Minibinder design against a Mucilaginibacter DUF4252 domain-containing protein

A lone methionine stood out among the arginines and lysines on one helical stretch of the target, a DUF4252 domain-containing protein from Mucilaginibacter.

Target sequence: MITIKTSIAFLCLAFSATLMFTGCNTPTPDSGTIPYDERNASKHVISVRKAAQLTAGYRLGKMKLIRQLGGSDYLDQNFNLPDAELFNRDAIALLLNQKGTKGVRIYLGQDDKGLIRLVLVGVDDKGNDITNSEGSTPDGAVKSAMVLEAGQRCPTMCSATGPIK

Starting binder, 90 residues: SDEEVLINILKFFEKVAEKYPKDDKQRAEGEEILEIVSEAFEVVENDDDDDEEEAEEFYEKHIEALMEEALDLFGVEIEIDEDGNPYVVN

Predicted structure:
Amino acid sequence: MITIKTSIAFLCLAFSATLMFTGCNTPTPDSGTIPYDERNASKHVISVRKAAQLTAGYRLGKMKLIRQLGGSDYLDQNFNLPDAELFNRDAIALLLNQKGTKGVRIYLGQDDKGLIRLVLVGVDDKGNDITNSEGSTPDGAVKSAMVLEAGQRCPTMCSATGPIK
Amino acid sequence: SDEEVLINILKFFEKVAEKYPKDDKQRAEGEEILEIVSEAFEVVENDDDDDEEEAEEFYEKHIEALMEEALDLFGVEIEIDEDGNPYVVN
């Protein structure tokens, strides 16, 4: 019997429905948090071990690709593949807080030095990139949405610790 | 076990790479492959939260990867005998 021996007022909160009302206080986002739905987020969660396996596979694949290219310097000179890029917390928050954002799409792009870069774009509830912000500028022009680039590349700026490389 | 097979093939792959001179590009590449796989293997072995199914996936994938790399990089075709020991067939 899981009947709480509390005042009758708390018994009116019924076993399951009452537990849902213990969250009547919507969590106030503290400095540095963004509200999220745990069940929806959990679809993307993997173990650190699985992540390390994925990144090891990528590094092995890059070595094989260089070999398939006959040891040429094409990847180094014309199509430079990073292992990772870092985006600071405020940039990510800015993107996620953009009106209508339900997700993030990460594009692979290339700059004029042949470096492969990451471009992060907010995505709406229809799965489309958000490239225009809502509303207008004072002069009536369409305002461009926020997109992110300029991630810090690894190499050479990599995590000093941990198994994900 | 696949864990034991992976350990055996890592050791065998190292021996194959060591037949090349220390300044050889193929040896350096083989040593990098060994480092990548060994580092990931240490994560699997040291994690008390290991999902045994994930660990088994890791072992199988990297056994196959090392056999492929031995062939692609060094021209050595490896097979695994009934006792889990690697041997050369060419």

Every structure and binding effect described here was computed, and none was measured. In each round, a script made replacements in the best design so far, called the reference. Residues of the target are marked as such, as in target M63, the methionine above; all others belong to the binder.

Round 1. E29F+E32M+L73I replaced two helix 2 glutamates and a helix 3 leucine. Their original contacts were unknown, since the starting design could not be placed reliably on the target. The replacements seemed to diminish predicted affinity. The variant had no dependable placement either, so no contact explained the result.

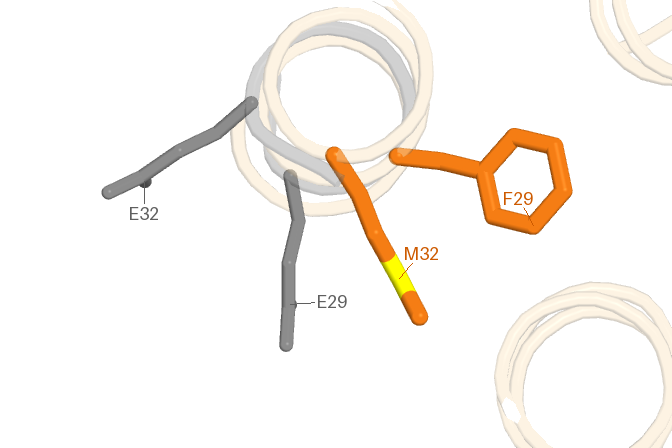
E29F and E32M on superimposed binders, with old side chains gray and new ones orange; target residues, blue elsewhere, were too distant to draw. Here and below, any dashes link polar atoms that lie close in one sampled model; the text goes by what most predictions agree on, which may be fewer bonds.

Round 2. I36F+L73I put an aromatic ring on helix 2 and repeated the helix 3 replacement, again with no known contacts beforehand. With these swapped in, the design ended up a weaker predicted binder. Its position remained uncertain, leaving the cause open.

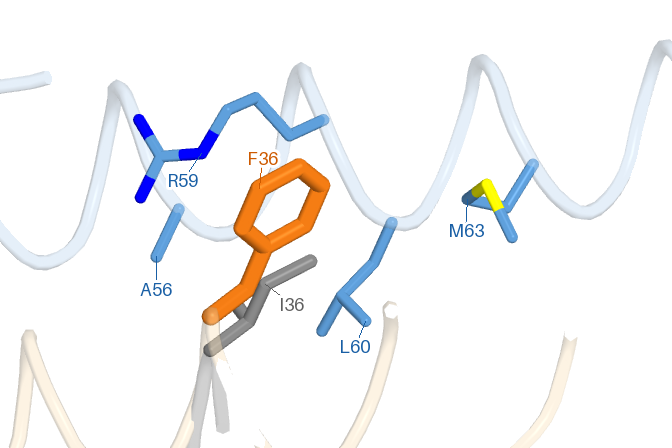
I36F beside target A56, R59, L60 and M63.

Round 3. I36L+D50K+D51N reshaped the same isoleucine and removed two loop acids, none with an established partner. In this variant, modelled recognition of the target was poorer. No clear binding arrangement emerged, and the starting design remained the reference.

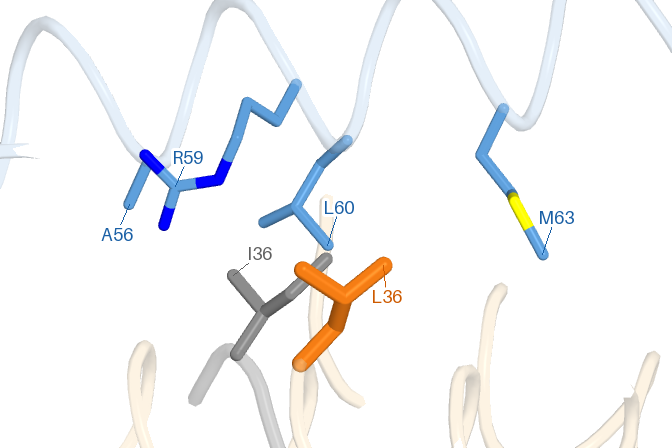
I36L beside target A56, R59, L60 and M63.

Round 4. D23N+E29D neutralized a loop aspartate and shortened a helix 2 glutamate, both without assignable contacts. For this variant, the interface was predicted to bind better, and it became the reference. The binder now had a defined placement, with D29 against target M63 and N23 making no lasting contact. The shorter acid may have fitted better beside the methionine, although neither replacement was tested alone.

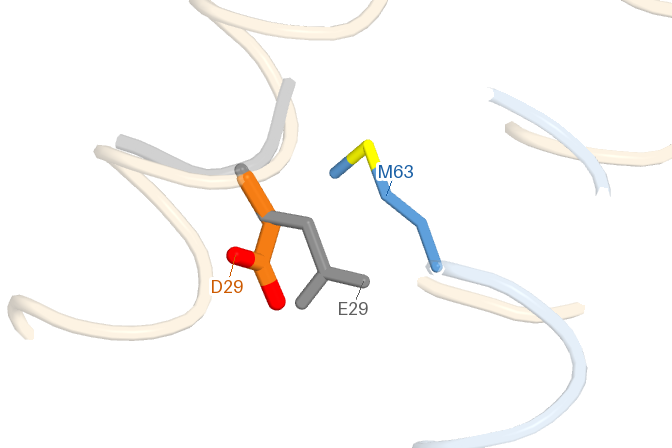
E29D on superimposed binders, next to target M63.

Round 5. E39L+D72Y replaced two acids that formed salt bridges, E39 on helix 2 with target K165 and D72 on helix 3 with target K64. The prediction: likely a far poorer binder than the reference. The placement became uncertain again. Neither leucine nor tyrosine could balance a lysine's charge, so losing both pairings together may have been costly.

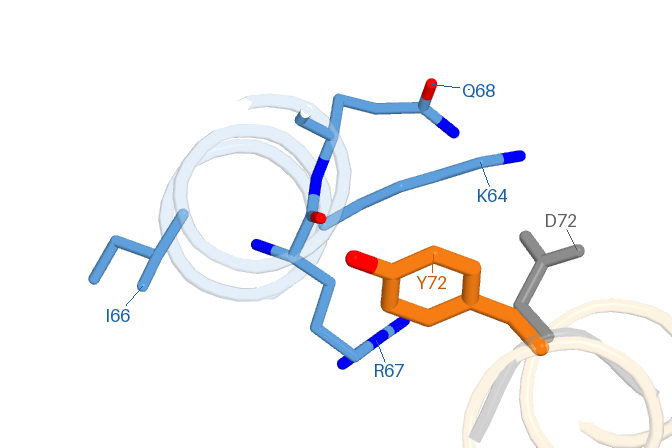
D72Y superimposed on the reference complex, near target K64, I66, R67 and Q68.

Round 6. E18A+E32F changed E18 on helix 1, which had no regular partner, and E32 on helix 2, which rested against target M63. The pair seemed to diminish computed affinity sharply. No reliable complex remained. Phenylalanine often suits methionine, but here the ring may have been too bulky, or the lost negative charge may have mattered near so basic a site.

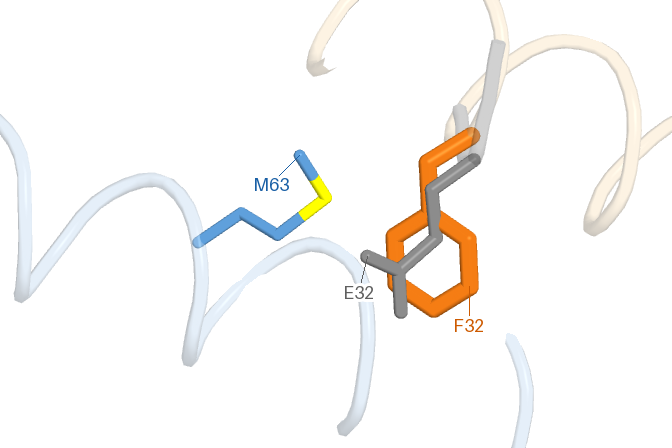
E32F next to target M63.

Round 7. E57D+K61F altered helix 3, where E57 formed a salt bridge with target K50 and K61 only grazed target Q53. With both swapped in, the design ended up a much stronger predicted binder and became the reference. D57 gave up the bridge and just reached target Q53, while F61 lay against target Q53 and G57. Nearby, F58 gained packing with target R49, and on helix 2 the E39 bridge moved from target K165 to target R59. Glycine leaves room on a helix surface that a flat ring can cover, making F61 a plausible contributor, though its effect was not separated from that of D57.

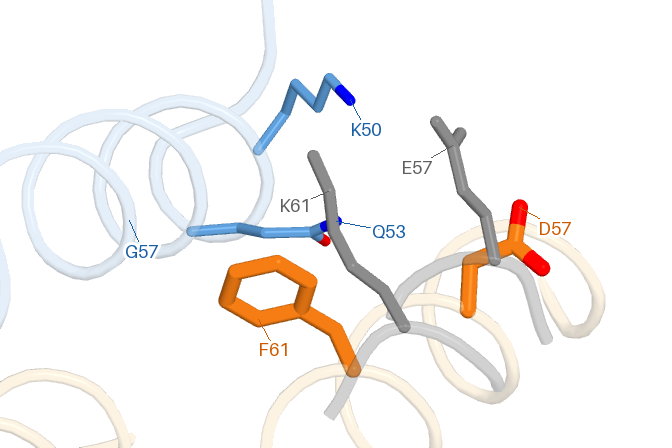
K61F and E57D with target K50, Q53 and G57.

Round 8. A17I+V44F+E69Q touched all three helices. A17 and V44 had no persistent contacts, while E69 leaned on target K64 and paired with target R67. In this variant, predicted recognition was far poorer. F44 met target R49, Q69 hydrogen-bonded to target R67 and the backbone of target L60, and I17 stayed out of the interface. Loop residues D47 and D49 gained contacts with target R49 as F58 lost its own, and the E39 bridge returned to target K165. These mixed changes did not explain the drop; the larger I17 may have disturbed the binder's fold.

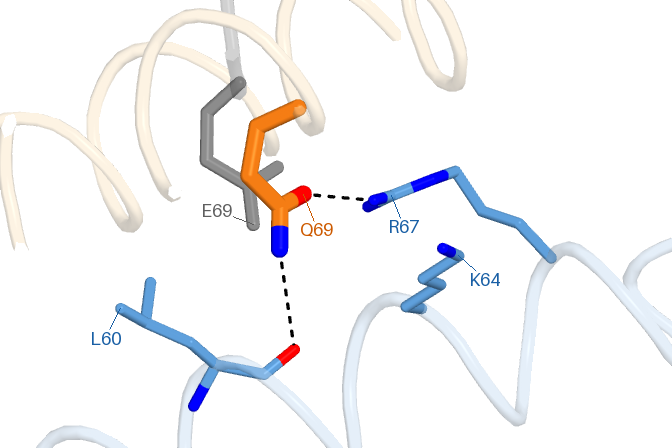
E69Q with target L60, K64 and R67.

Round 9. D47I+D72W+L73E changed three residues in glancing contact: loop D47 with target R49, and on helix 3, D72 with target K64 and R67 and L73 with target R67. The modelled interface bound far worse. The binder could no longer be placed with confidence. As in round 5, two acids facing basic residues had become hydrophobic, which probably spoiled the charge match.

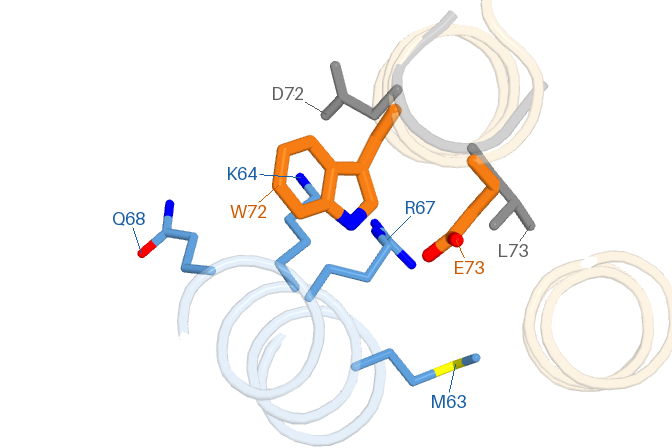
D72W and L73E superimposed on the reference complex, near target M63, K64, R67 and Q68.

Round 10. D51M+E54Q+F58W centred on target R49. Loop D51 brushed it, while on helix 3, E54 formed a salt bridge with it and F58 lay against it. E54 also hydrogen-bonded to target S47, and F58 contacted target Q53. The computed outcome: likely a much poorer binder than the reference. No trustworthy placement survived. Removing two acids near the arginine, crowding it with tryptophan, or both could have been responsible.

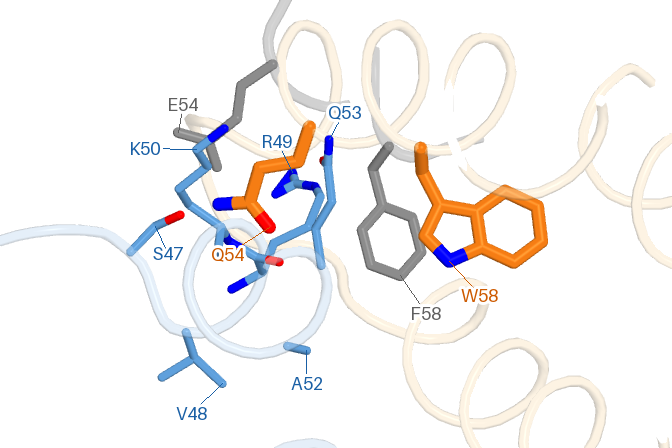
E54Q and F58W superimposed on the reference complex, near target S47, R49, K50 and Q53.

Round 11. A17I+E45L changed residues on helices 1 and 2 that made no sustained contact with the target. The pair seemed to diminish predicted affinity greatly. Neither new side chain engaged the target. D72 gained a bridge to target K64, but F58 lost its packing with target R49, as did F61 and H62 with target Q53. A17I had now accompanied two large losses, suggesting an indirect effect on how the binder's helices fitted together.

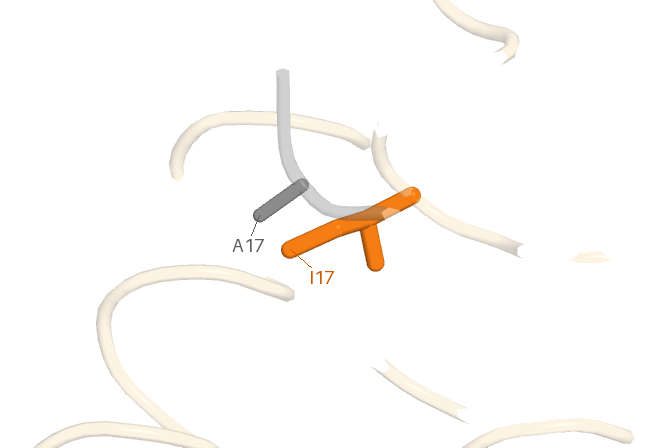
A17I, with no target residue near enough to draw.

Round 12. E42L+F58H replaced E42 on helix 2, which skimmed target G162, and F58, which lay against target R49 and Q53. With these swapped in, the design ended up a weaker binder in the model. L42 found no partner. H58 kept both contacts and added a hydrogen bond to the backbone of target R49, but the E54 bridge and packing by E39 and H62 were lost. The more polar ring may have been a poorer fit despite its extra bond.

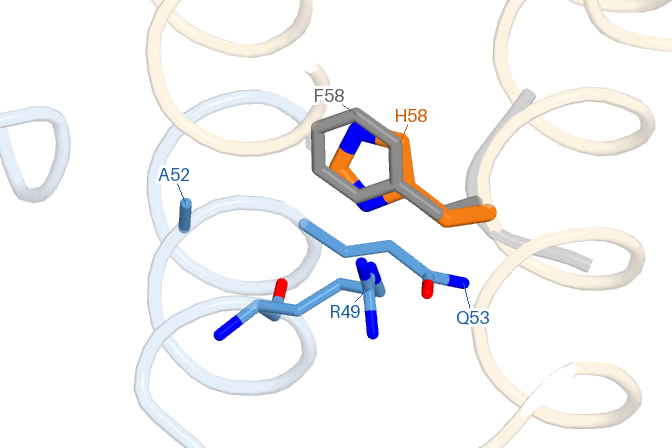
F58H with target R49, A52 and Q53.

Round 13. E39Q+E68S neutralized two bridging acids: E39, which paired with target R59 and rested on target K165, and E68 on helix 3, which paired with target K64. Predicted recognition was essentially intact, and the reference was kept. Q39 and S68 hydrogen-bonded to the former bridge partners, and Q39 still touched target K165, although E54 lost its bridge to target R49. Polar side chains could apparently stand in for these two charges.

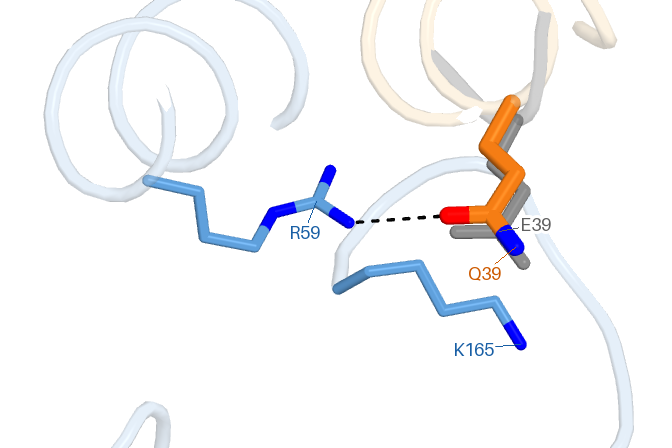
E39Q with target R59 and K165.

Round 14. A40V+E68D+E69Q changed A40 on helix 2, in faint contact with target A52, A56 and P163, and the glutamates bridging target K64 and R67. The interface was computed to bind better, and all three replacements entered the reference. V40 settled against target A52, D68 kept its bridge, and Q69 hydrogen-bonded to target R67 and the backbone of target L60. D51 added a backbone hydrogen bond to target R49, D72 leaned on target K64, and the E39 bridge switched to target K165. Valine may have filled space over the small alanine, while glutamine, unlike glutamate, could donate a bond to a backbone carbonyl. Their separate contributions were unresolved.

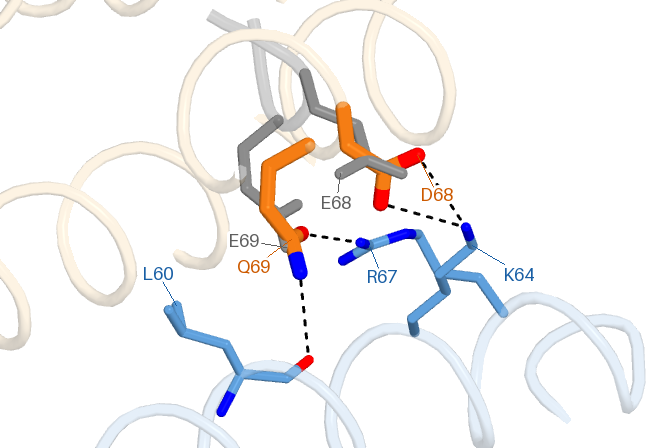
E69Q and E68D with target L60, K64 and R67.

Round 15. V44T+F61M+Q69S replaced V44, now against target R49 and P163, the F61 ring over target Q53 and G57, and Q69, bonded to target L60 and R67. The prediction: likely a far poorer binder than the reference. T44 kept only target R49, M61 made no lasting contact, and S69 scarcely reached target R67. V37 and V40 gained packing, but D51, E54 and F58 each lost an interaction. Serine was probably too short and methionine a poor substitute for a flat ring, though no single cause was isolated.

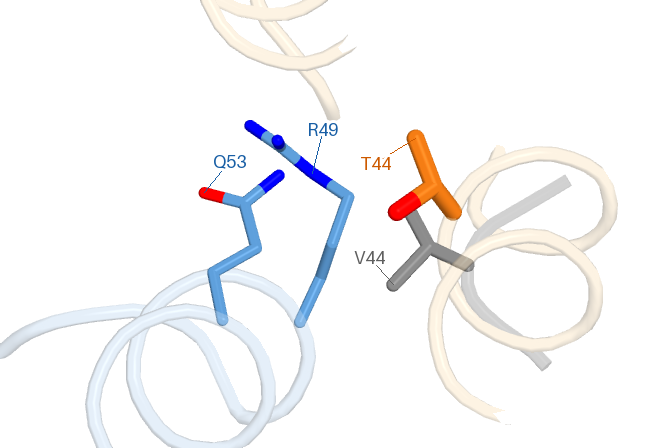
V44T on superimposed binders, near target R49 and Q53.

Round 16. P21S+V44F changed a loop proline with no regular target contact and the valine against target R49 and P163. The pair seemed to diminish modelled affinity severely. The binder's position became unreliable, leaving no contacts to interpret. Losing the rigid proline may have loosened the loop after helix 1.

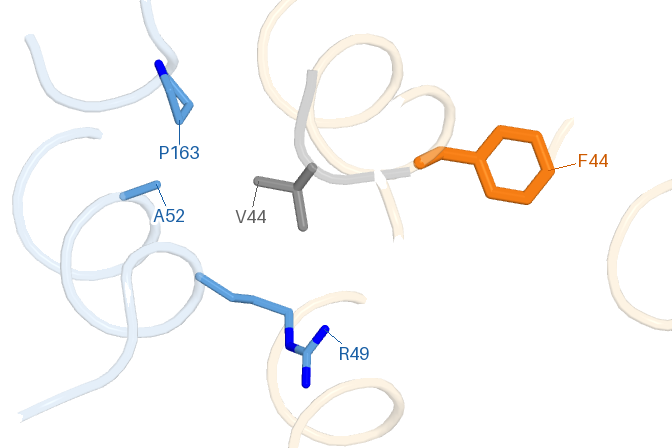
V44F superimposed on the reference complex, near target R49, A52 and P163.

Round 17. V44F+E45L+H62S changed that valine again, its unengaged neighbour E45, and H62 on helix 3, which rested against target Q53. With these swapped in, the design ended up a stronger predicted binder and became the reference. F44 lay against target R49, while L45 and S62 made no persistent contacts. V43 and D47 also closed around that arginine as F58 left it, and V40 reached target Q53. The ring may have suited the arginine's long, flat-ended side chain. However, V44F and E45L had both appeared in large losses, so the gain could be credited only to the combination.

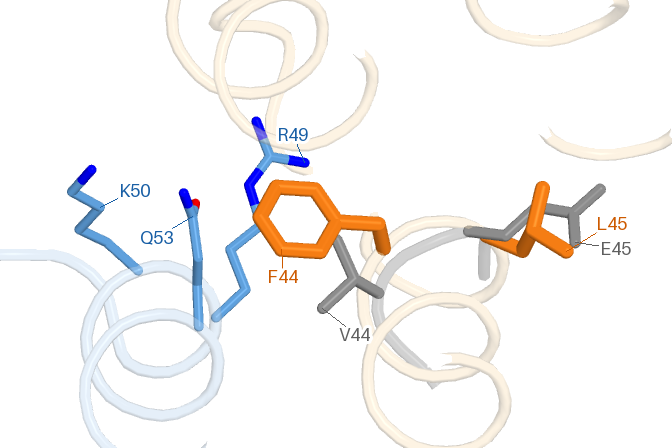
V44F and E45L on superimposed binders, near target R49, K50 and Q53.

The round 17 design was the best overall, with predicted binding far better than that of the start. It carried D23N+E29D+A40V+V44F+E45L+E57D+K61F+H62S+E68D+E69Q.

Final sequence: SDEEVLINILKFFEKVAEKYPKNDKQRADGEEILEIVSEVFEVFLNDDDDDEEEAEDFYEFSIEALMDQALDLFGVEIEIDEDGNPYVVN

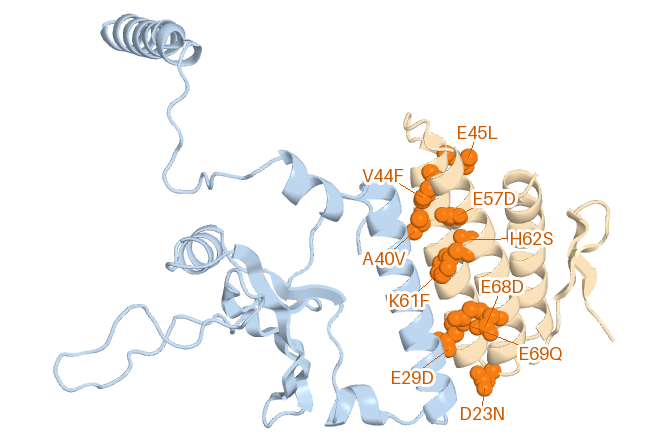
The final complex, with the target pale blue, the binder pale orange and side chains differing from the start as orange spheres.

The predictions favored a hydrophobic strip on helices 2 and 3, with acidic and polar residues at both ends. In the middle, aliphatic I33, I36 and V40 covered target A52, A56, L60 and M63, while phenylalanines at 58 and 61 lay over target Q53, the latter also covering target G57. At one end, V43, F44 and the acids D47, D49, D51 and E54 surrounded target R49. At the other, D29 and E32 met target M63, aspartates at 29, 68 and 72 paired with target K64 or R67, and Q69 supplied an amide long enough to reach the target backbone.

Neutral hydrogen-bonding side chains were tolerated at 39 and 68. The predictions disfavored variants that traded interface acids for bulky hydrophobic residues, replaced F58 or F61, shortened Q69, or altered A17 or P21 outside the interface. Because every round combined replacements, each of these position-specific preferences remained an inference.